# Reading the interface of a minibinder for orotidine 5'-phosphate decarboxylase

The surface this binder covers is a patch of helices and neighboring loops on bacterial orotidine 5'-phosphate decarboxylase, an enzyme of pyrimidine biosynthesis. The patch mixes nonpolar, polar and charged side chains, and a helical minibinder of 68 residues lies across it.

Target sequence: MEPKDRLIFALDVPDLNEAVRYAKLLNGAVGCFKVGLQLFVSEGPAVLKAIRDHSDIDIFLDLKLHDIPATVRSAVKSATKHNVQYLTVHCGSGLDMLRAAAHGATGSSLKLLAVTVLTSSGSVDVSGQDPSIKDMQLANLVLDRARQAQSAGCHGVVCSGQEVSHVKSAVQNKIIAVVPGIRPDWVHISKDDQSRITTPAQAISSGADMIVVGRPIRDADDPKEAACRIVDEIAEANTPAS

Starting binder sequence: SMSFREIIEEIYRLLDENAGKDPAELYEMGEELTAELLEEQPEEDRPLLAGMFMVAVRERIEEIKANQ

The two are predicted to dock like this:
Amino acid sequence: MEPKDRLIFALDVPDLNEAVRYAKLLNGAVGCFKVGLQLFVSEGPAVLKAIRDHSDIDIFLDLKLHDIPATVRSAVKSATKHNVQYLTVHCGSGLDMLRAAAHGATGSSLKLLAVTVLTSSGSVDVSGQDPSIKDMQLANLVLDRARQAQSAGCHGVVCSGQEVSHVKSAVQNKIIAVVPGIRPDWVHISKDDQSRITTPAQAISSGADMIVVGRPIRDADDPKEAACRIVDEIAEANTPAS
Amino acid sequence: SMSFREIIEEIYRLLDENAGKDPAELYEMGEELTAELLEEQPEEDRPLLAGMFMVAVRERIEEIKANQ
């Protein structure tokens, strides 16, 4: 796996025109674009075609599918027709739903990623669950979900930089780990944000197979240069000490 | 024909106008409108699009109920 193939750019842009602009700009610099629910709901499959028409960049369709097993299976099978490389399903959907998702991907090159905890609803998920779950360590829930995703036939998981080493150990390094929310040291952030930062090097050294970076690339003066700098950091982190 | 932006806006409008109903009723209403609006889409794409729109429906229902 080449260093640029480990870098996923979060395509958090408002429309298809911006998606095409970044596809042209970052072609050859990043291995993959993440297309999230908001962009895909607004533009649909046309944005996937636009990325393919203007770049060689892989597509991570980050929908976090969450429905009854039959609906998820059909949605995944339909997704295989769009030549996307990754698709997320919600791990809280249960084992039957995860198995149905894996069955929908059968015979294709599509890799399913199970989301172990939703970052947008972390407090709601914890607060809305049984008090005994709130008293349990979040880390144990993430590990149990990673094992469940592996047993269901998912190809990987999405987890935090704080969890990735334990997640990879729990699945015996047999499935991929994708780590979002990565920010390099040279990006200015508030002090509170700094206490929770995972850098590209830290994530890769902890066992991440791929990392997701958004604003540090998008908002840089030169997004292509920023992407290349992150790829160099990934490459250095993977170099064994001799 | 409706753009995807117009489709999602129509779905959100339906849910917002019926915010007083319980989550199960809102889900069913969203599902029915989604199925209707997808009839014009290529048959091979409908399952993916339904899956996507129903995630958006679930998220909007959660927002509605969190604000009550």

All structures and binding effects here are predicted by computation, not measured in a laboratory. Each variant makes one substitution in the working design, the best binder so far, and is compared with it.

## 1. F4Y

Q: Binder Phe4, in helix 1, rests against target Glu43, Gly44 and Pro45. What happens when F4Y adds a hydroxyl to its ring?

A: Predicted binding is essentially unchanged, and Phe4 stays. Tyrosine covers the same residues, which suggests that the ring makes the contact and the hydroxyl adds little.

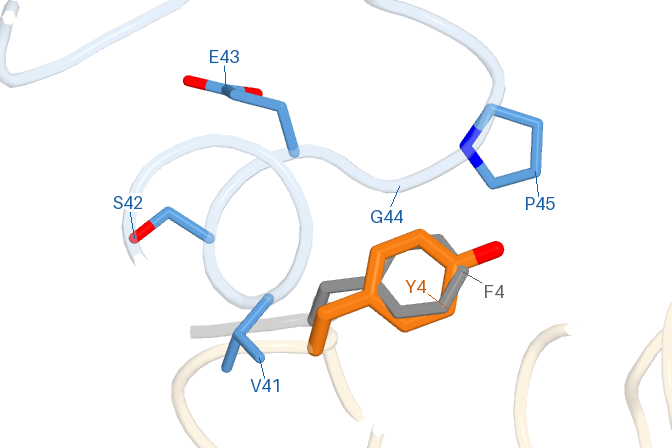
F4Y beside target Glu43, Gly44 and Pro45, with the old side chain gray, the new one orange and target residues blue. Only one of the repeated predictions is pictured each time, with dashes for its possible hydrogen bonds; the discussion ignores those that don't recur across predictions.

## 2. P47V

Q: Binder Pro47, early in helix 3, lies against target Ser74 and Ser78. How does P47V fare?

A: It underperforms badly in silico and is dropped. Valine touches target Ser74 and Ala75. Binder Leu48 and Phe53 gain some packing, but Leu48 loses its backbone hydrogen bond to target Ser78, and binder Arg58 its salt bridge to target Asp67. A side chain branched so near the backbone may shift how the helix sits.

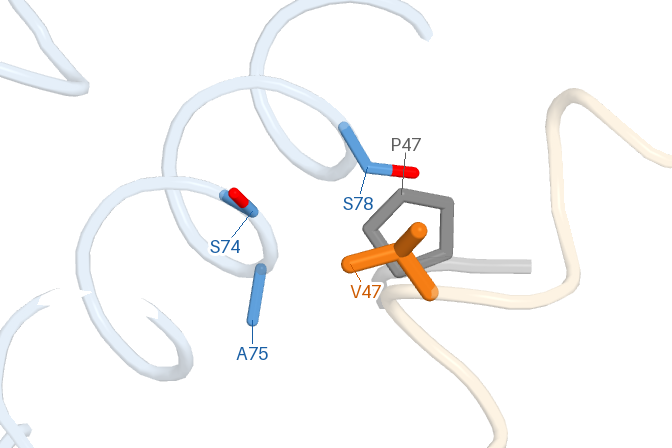
P47V with target Ser74, Ala75 and Ser78.

## 3. V55M

Q: Binder Val55, in helix 3, contacts target Leu65. What does the longer, flexible side chain of V55M do?

A: The calculation rates the two about equally, so Val55 remains. Methionine reaches target Leu63 as well as Leu65, while binder Arg58 loses its salt bridge to target Asp67. This site seems to have room for a pliable nonpolar chain.

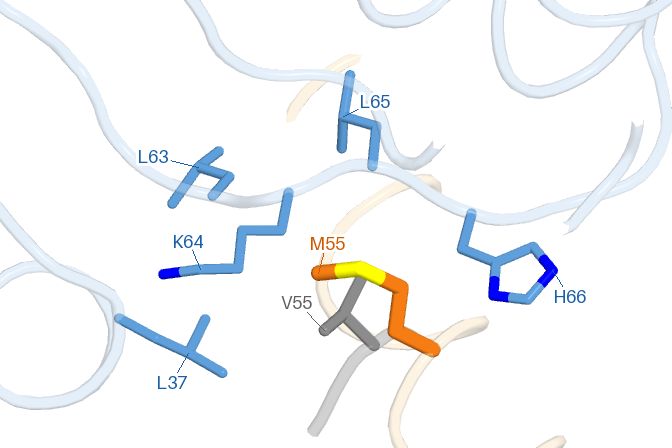
V55M near target Leu37, Leu63 and Leu65.

## 4. P47D

Q: Return to binder Pro47 and its contacts with target Ser74 and Ser78. What if P47D puts a negative charge there?

A: The variant is about level by the score, and Pro47 is retained. Aspartate touches only target Ser74, so neither the proline ring nor its Ser78 contact appears essential. Aspartate and proline both suit the beginning of a helix, which may be why they fare better than valine.

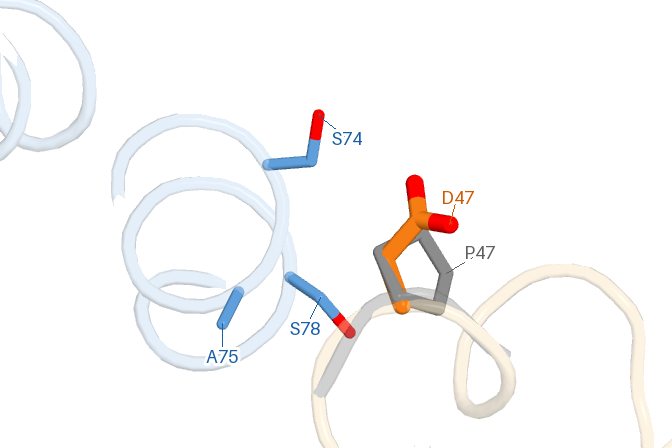
P47D with target Ser74, Ala75 and Ser78.

## 5. F53Y

Q: Binder Phe53, in helix 3, only grazes target Val41. Does the hydroxyl added by F53Y matter?

A: Predicted binding is stronger, and F53Y enters the working design. Tyrosine packs against target Val41 and hydrogen-bonds to its backbone. That bond probably holds the ring against the surface, and the gain comes even though binder Arg58 loses its salt bridge to target Asp67.

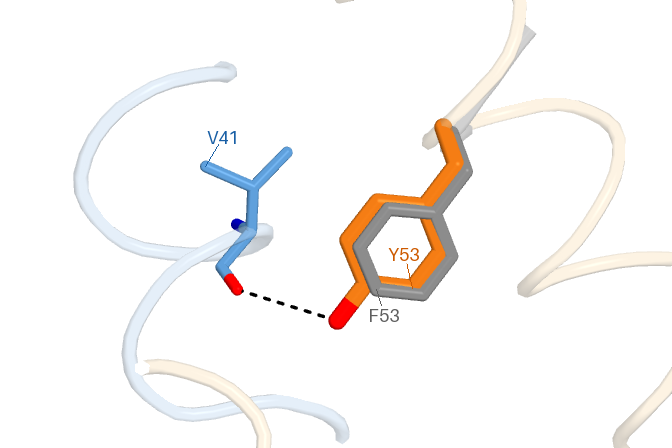
F53Y next to target Val41.

## 6. R58K

Q: Binder Arg58, in helix 3, now leans on target His66 and hydrogen-bonds to its backbone. What follows from R58K, which keeps the positive charge?

A: The variant performs about the same in silico, so Arg58 stays. Lysine gives up the packing but keeps the hydrogen bond, suggesting that either long donor can serve this target loop.

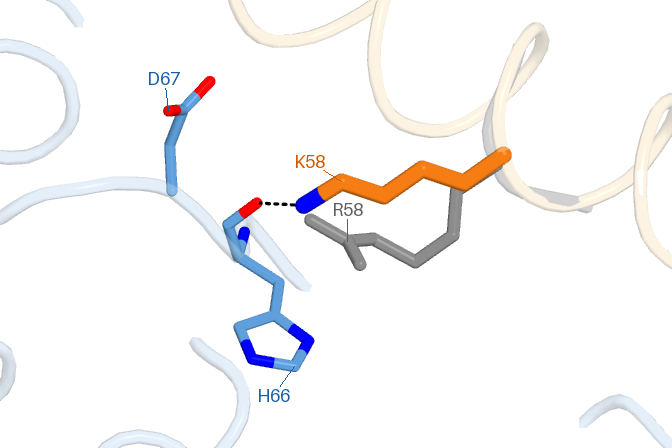
R58K beside target His66 and Asp67.

## 7. R5F

Q: Binder Arg5, in helix 1, hydrogen-bonds to the backbone of target Pro14 and forms a salt bridge with Glu43. It also touches target Ser42, and their backbones share a hydrogen bond. How does the aromatic ring of R5F compare?

A: The substitution is predicted to destabilize the complex and is not kept. Those contacts give way to a single backbone-to-backbone hydrogen bond with target Val41. The likely cause is that a phenyl ring offers this polar patch neither a charge nor a donor.

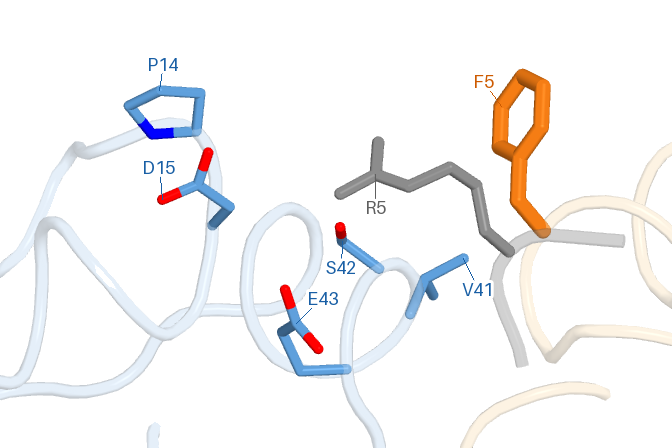
R5F among target Pro14, Val41, Ser42 and Glu43.

## 8. V55E

Q: In the working design, binder Val55 touches target Leu37 and Leu65. What does V55E do by placing a carboxylate there?

A: It is strongly disfavored by the calculation, and Val55 stays. The variant cannot be placed reliably on the target, so its contacts are unknown. Burying a charge between leucines would plausibly strip it of water without supplying a partner.

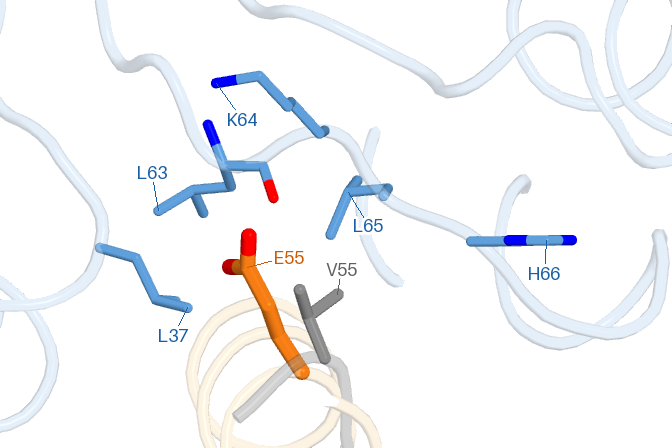
V55E laid onto the working design's pose, near target Leu37, Leu63 and Leu65.

## 9. S1G

Q: Binder Ser1, in the loop that begins the chain, makes no lasting contact with the target. Does removing its side chain with S1G change anything?

A: Predicted binding holds steady, and Ser1 is retained. Glycine makes no lasting contact either, as expected for a position outside the interface.

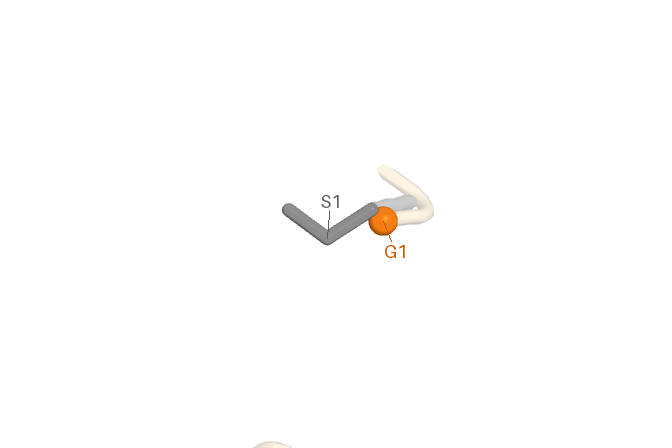
S1G, with no target residue close enough to draw.

## 10. L48Y

Q: Binder Leu48, in helix 3, sits against target Phe40, Leu61, Ser78 and Ala79, and its backbone hydrogen-bonds to Ser78. How does the larger side chain of L48Y fare?

A: The variant is far inferior by the score and is set aside. No dependable bound arrangement emerges. A rigid ring with a polar tip probably cannot fit the mostly nonpolar space that leucine occupies.

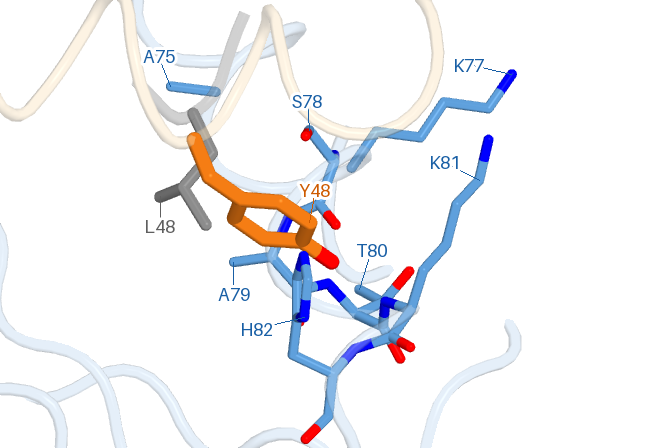
L48Y overlaid on the working design's pose, near target Ser78, Ala79 and His82.

## 11. V55Y

Q: Consider binder Val55 again, against target Leu37 and Leu65. What happens when V55Y brings in an aromatic ring?

A: Predicted binding is much weaker, so valine remains. The model finds no convincing placement for the variant. With methionine tolerated earlier and glutamate disfavored, the site appears to need a nonpolar side chain that is either compact or flexible.

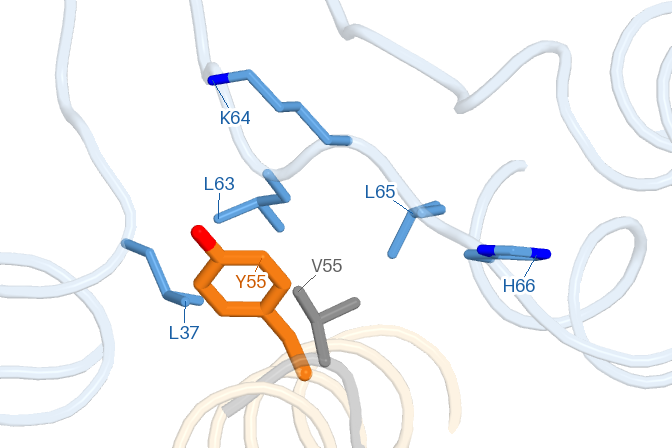
V55Y superimposed on the working design's pose, beside target Leu37, Leu63 and Leu65.

## 12. A56W

Q: Binder Ala56, in helix 3, just brushes target Leu37 and Val41. What comes of the far larger nonpolar surface of A56W?

A: The variant underperforms in silico, and Ala56 stays. Tryptophan does pack against both residues, and binder Phe4, Tyr27 and Met52 gain contacts. However, binder Arg5 loses its bonds to target Pro14 and Glu43, and binder Met52 leaves target Leu63. The bulky ring may nudge the binder away from more valuable interactions.

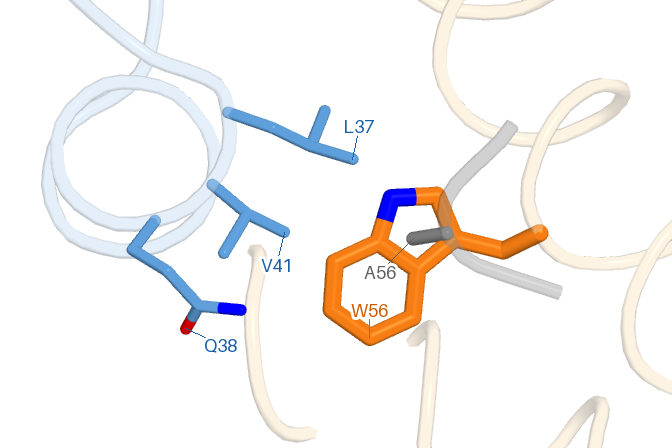
A56W with target Leu37, Gln38 and Val41.

## 13. L48V

Q: Binder Leu48 reaches target Phe40, Leu61, Ser78 and Ala79. What if L48V keeps the position nonpolar but shortens it?

A: The substitution is predicted to destabilize the complex greatly and is dropped. The bound position is too uncertain for contacts to be read. Valine probably falls short of the surface that leucine reaches. Together with L48Y, this points to a close requirement for size and shape.

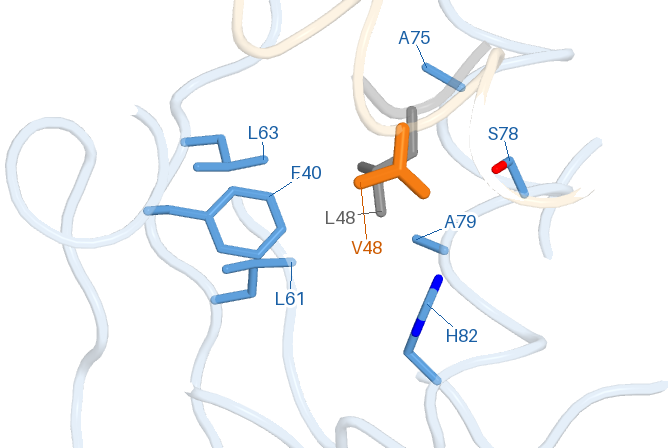
L48V laid onto the working design's pose, among target Phe40, Leu61, Ser78 and Ala79.

## 14. L49K

Q: Binder Leu49, in helix 3, rests on target Pro45. How does L49K, a long chain with a charged tip, compare?

A: It is heavily disfavored by the calculation, and Leu49 remains. No trustworthy model of the complex results. Lysine may bring charge into a sheltered nonpolar contact or disturb the binder's own packing.

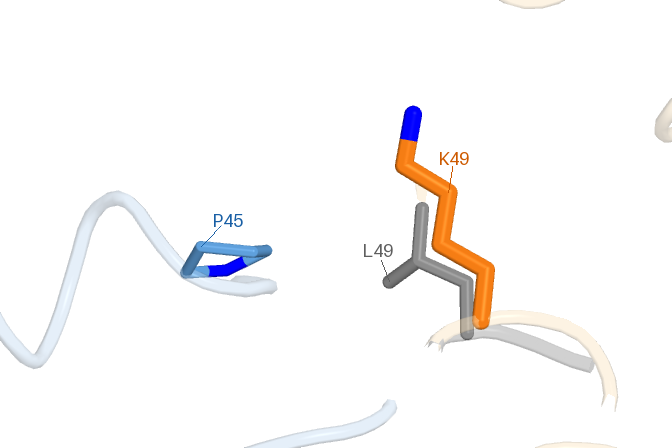
L49K beside target Pro45.

## 15. M52V

Q: Binder Met52, in helix 3, contacts target Phe40, Val41 and Leu63. What does the shorter, branched side chain of M52V do?

A: The variant outperforms the working design in silico, so M52V is carried forward with F53Y. Valine keeps target Phe40 and Leu63 but gives up Val41. Binder Tyr12 gains a hydrogen bond to target Gln38, and binder Ala56 now packs against target Leu37. The smaller side chain may let its neighbors settle closer.

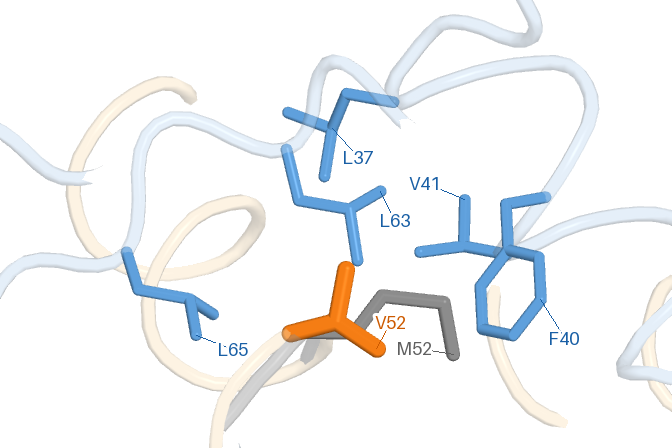
M52V among target Leu37, Phe40, Val41 and Leu63.

## 16. N67A

Q: Binder Asn67, at the end of helix 3, has no persistent partner on the target. What is the effect of trimming it with N67A?

A: The score scarcely separates the two, so Asn67 stays. Alanine also finds no partner, and its general preference for helices brings no evident benefit here.

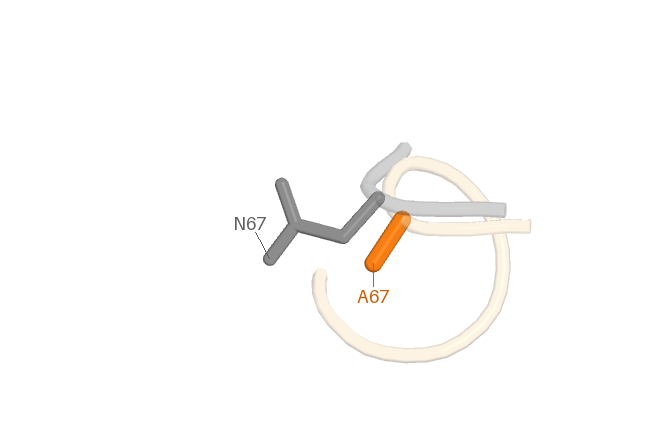
N67A, with no target residue near enough to show.

## 17. R46Q

Q: Binder Arg46 lies among interface residues in helix 3 but has no consistent target contact itself. Does removing its charge with R46Q matter?

A: Predicted binding is about the same, and Arg46 is kept. Glutamine does not engage the target either, probably because this position points away from it.

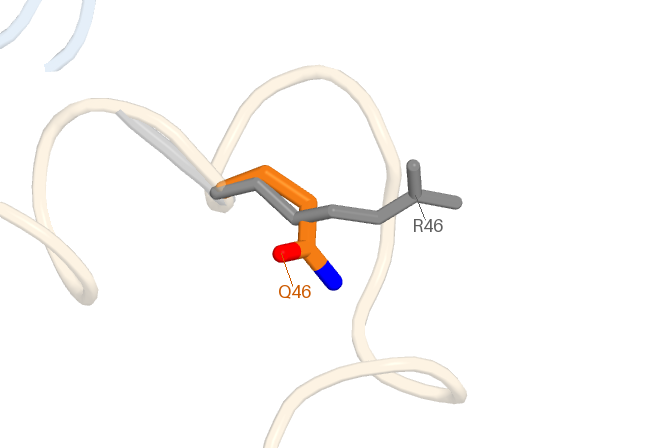
R46Q, with no target residue within drawing range.

## The resulting design and what the target wants

The best design carries F53Y and M52V. It is far superior to the start by the score, and its interface is predicted with confidence.

Final binder sequence: SMSFREIIEEIYRLLDENAGKDPAELYEMGEELTAELLEEQPEEDRPLLAGVYMVAVRERIEEIKANQ

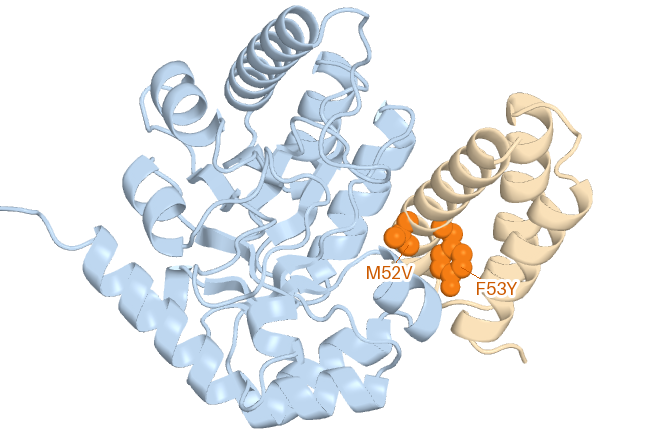
The whole final complex, with the target pale blue, the binder pale orange and the F53Y and M52V side chains as orange spheres.

The predictions favor a closely fitted nonpolar face on binder helix 3. They prefer leucine at position 48, against target Phe40, Ser78 and Ala79, and leucine at 49, against target Pro45. Compact side chains at binder positions 52, 55 and 56 cover target Leu37, Phe40, Leu63 and Leu65, although methionine is tolerated at 55.

Around that face, the predictions favor polar groups with specific partners. Binder Tyr53 bonds to the backbone of target Val41, and binder Arg5 to target Pro14 and Glu43. Either arginine or lysine at binder position 58 reaches the backbone of target His66, and either phenylalanine or tyrosine at binder position 4 covers target Glu43 to Pro45.

In the binder, the calculations argue against lysine at 49, glutamate at 55, large rings at 48, 55 and 56, valine at 47 or 48, and phenylalanine at 5. On this surface, they favor fit over added bulk.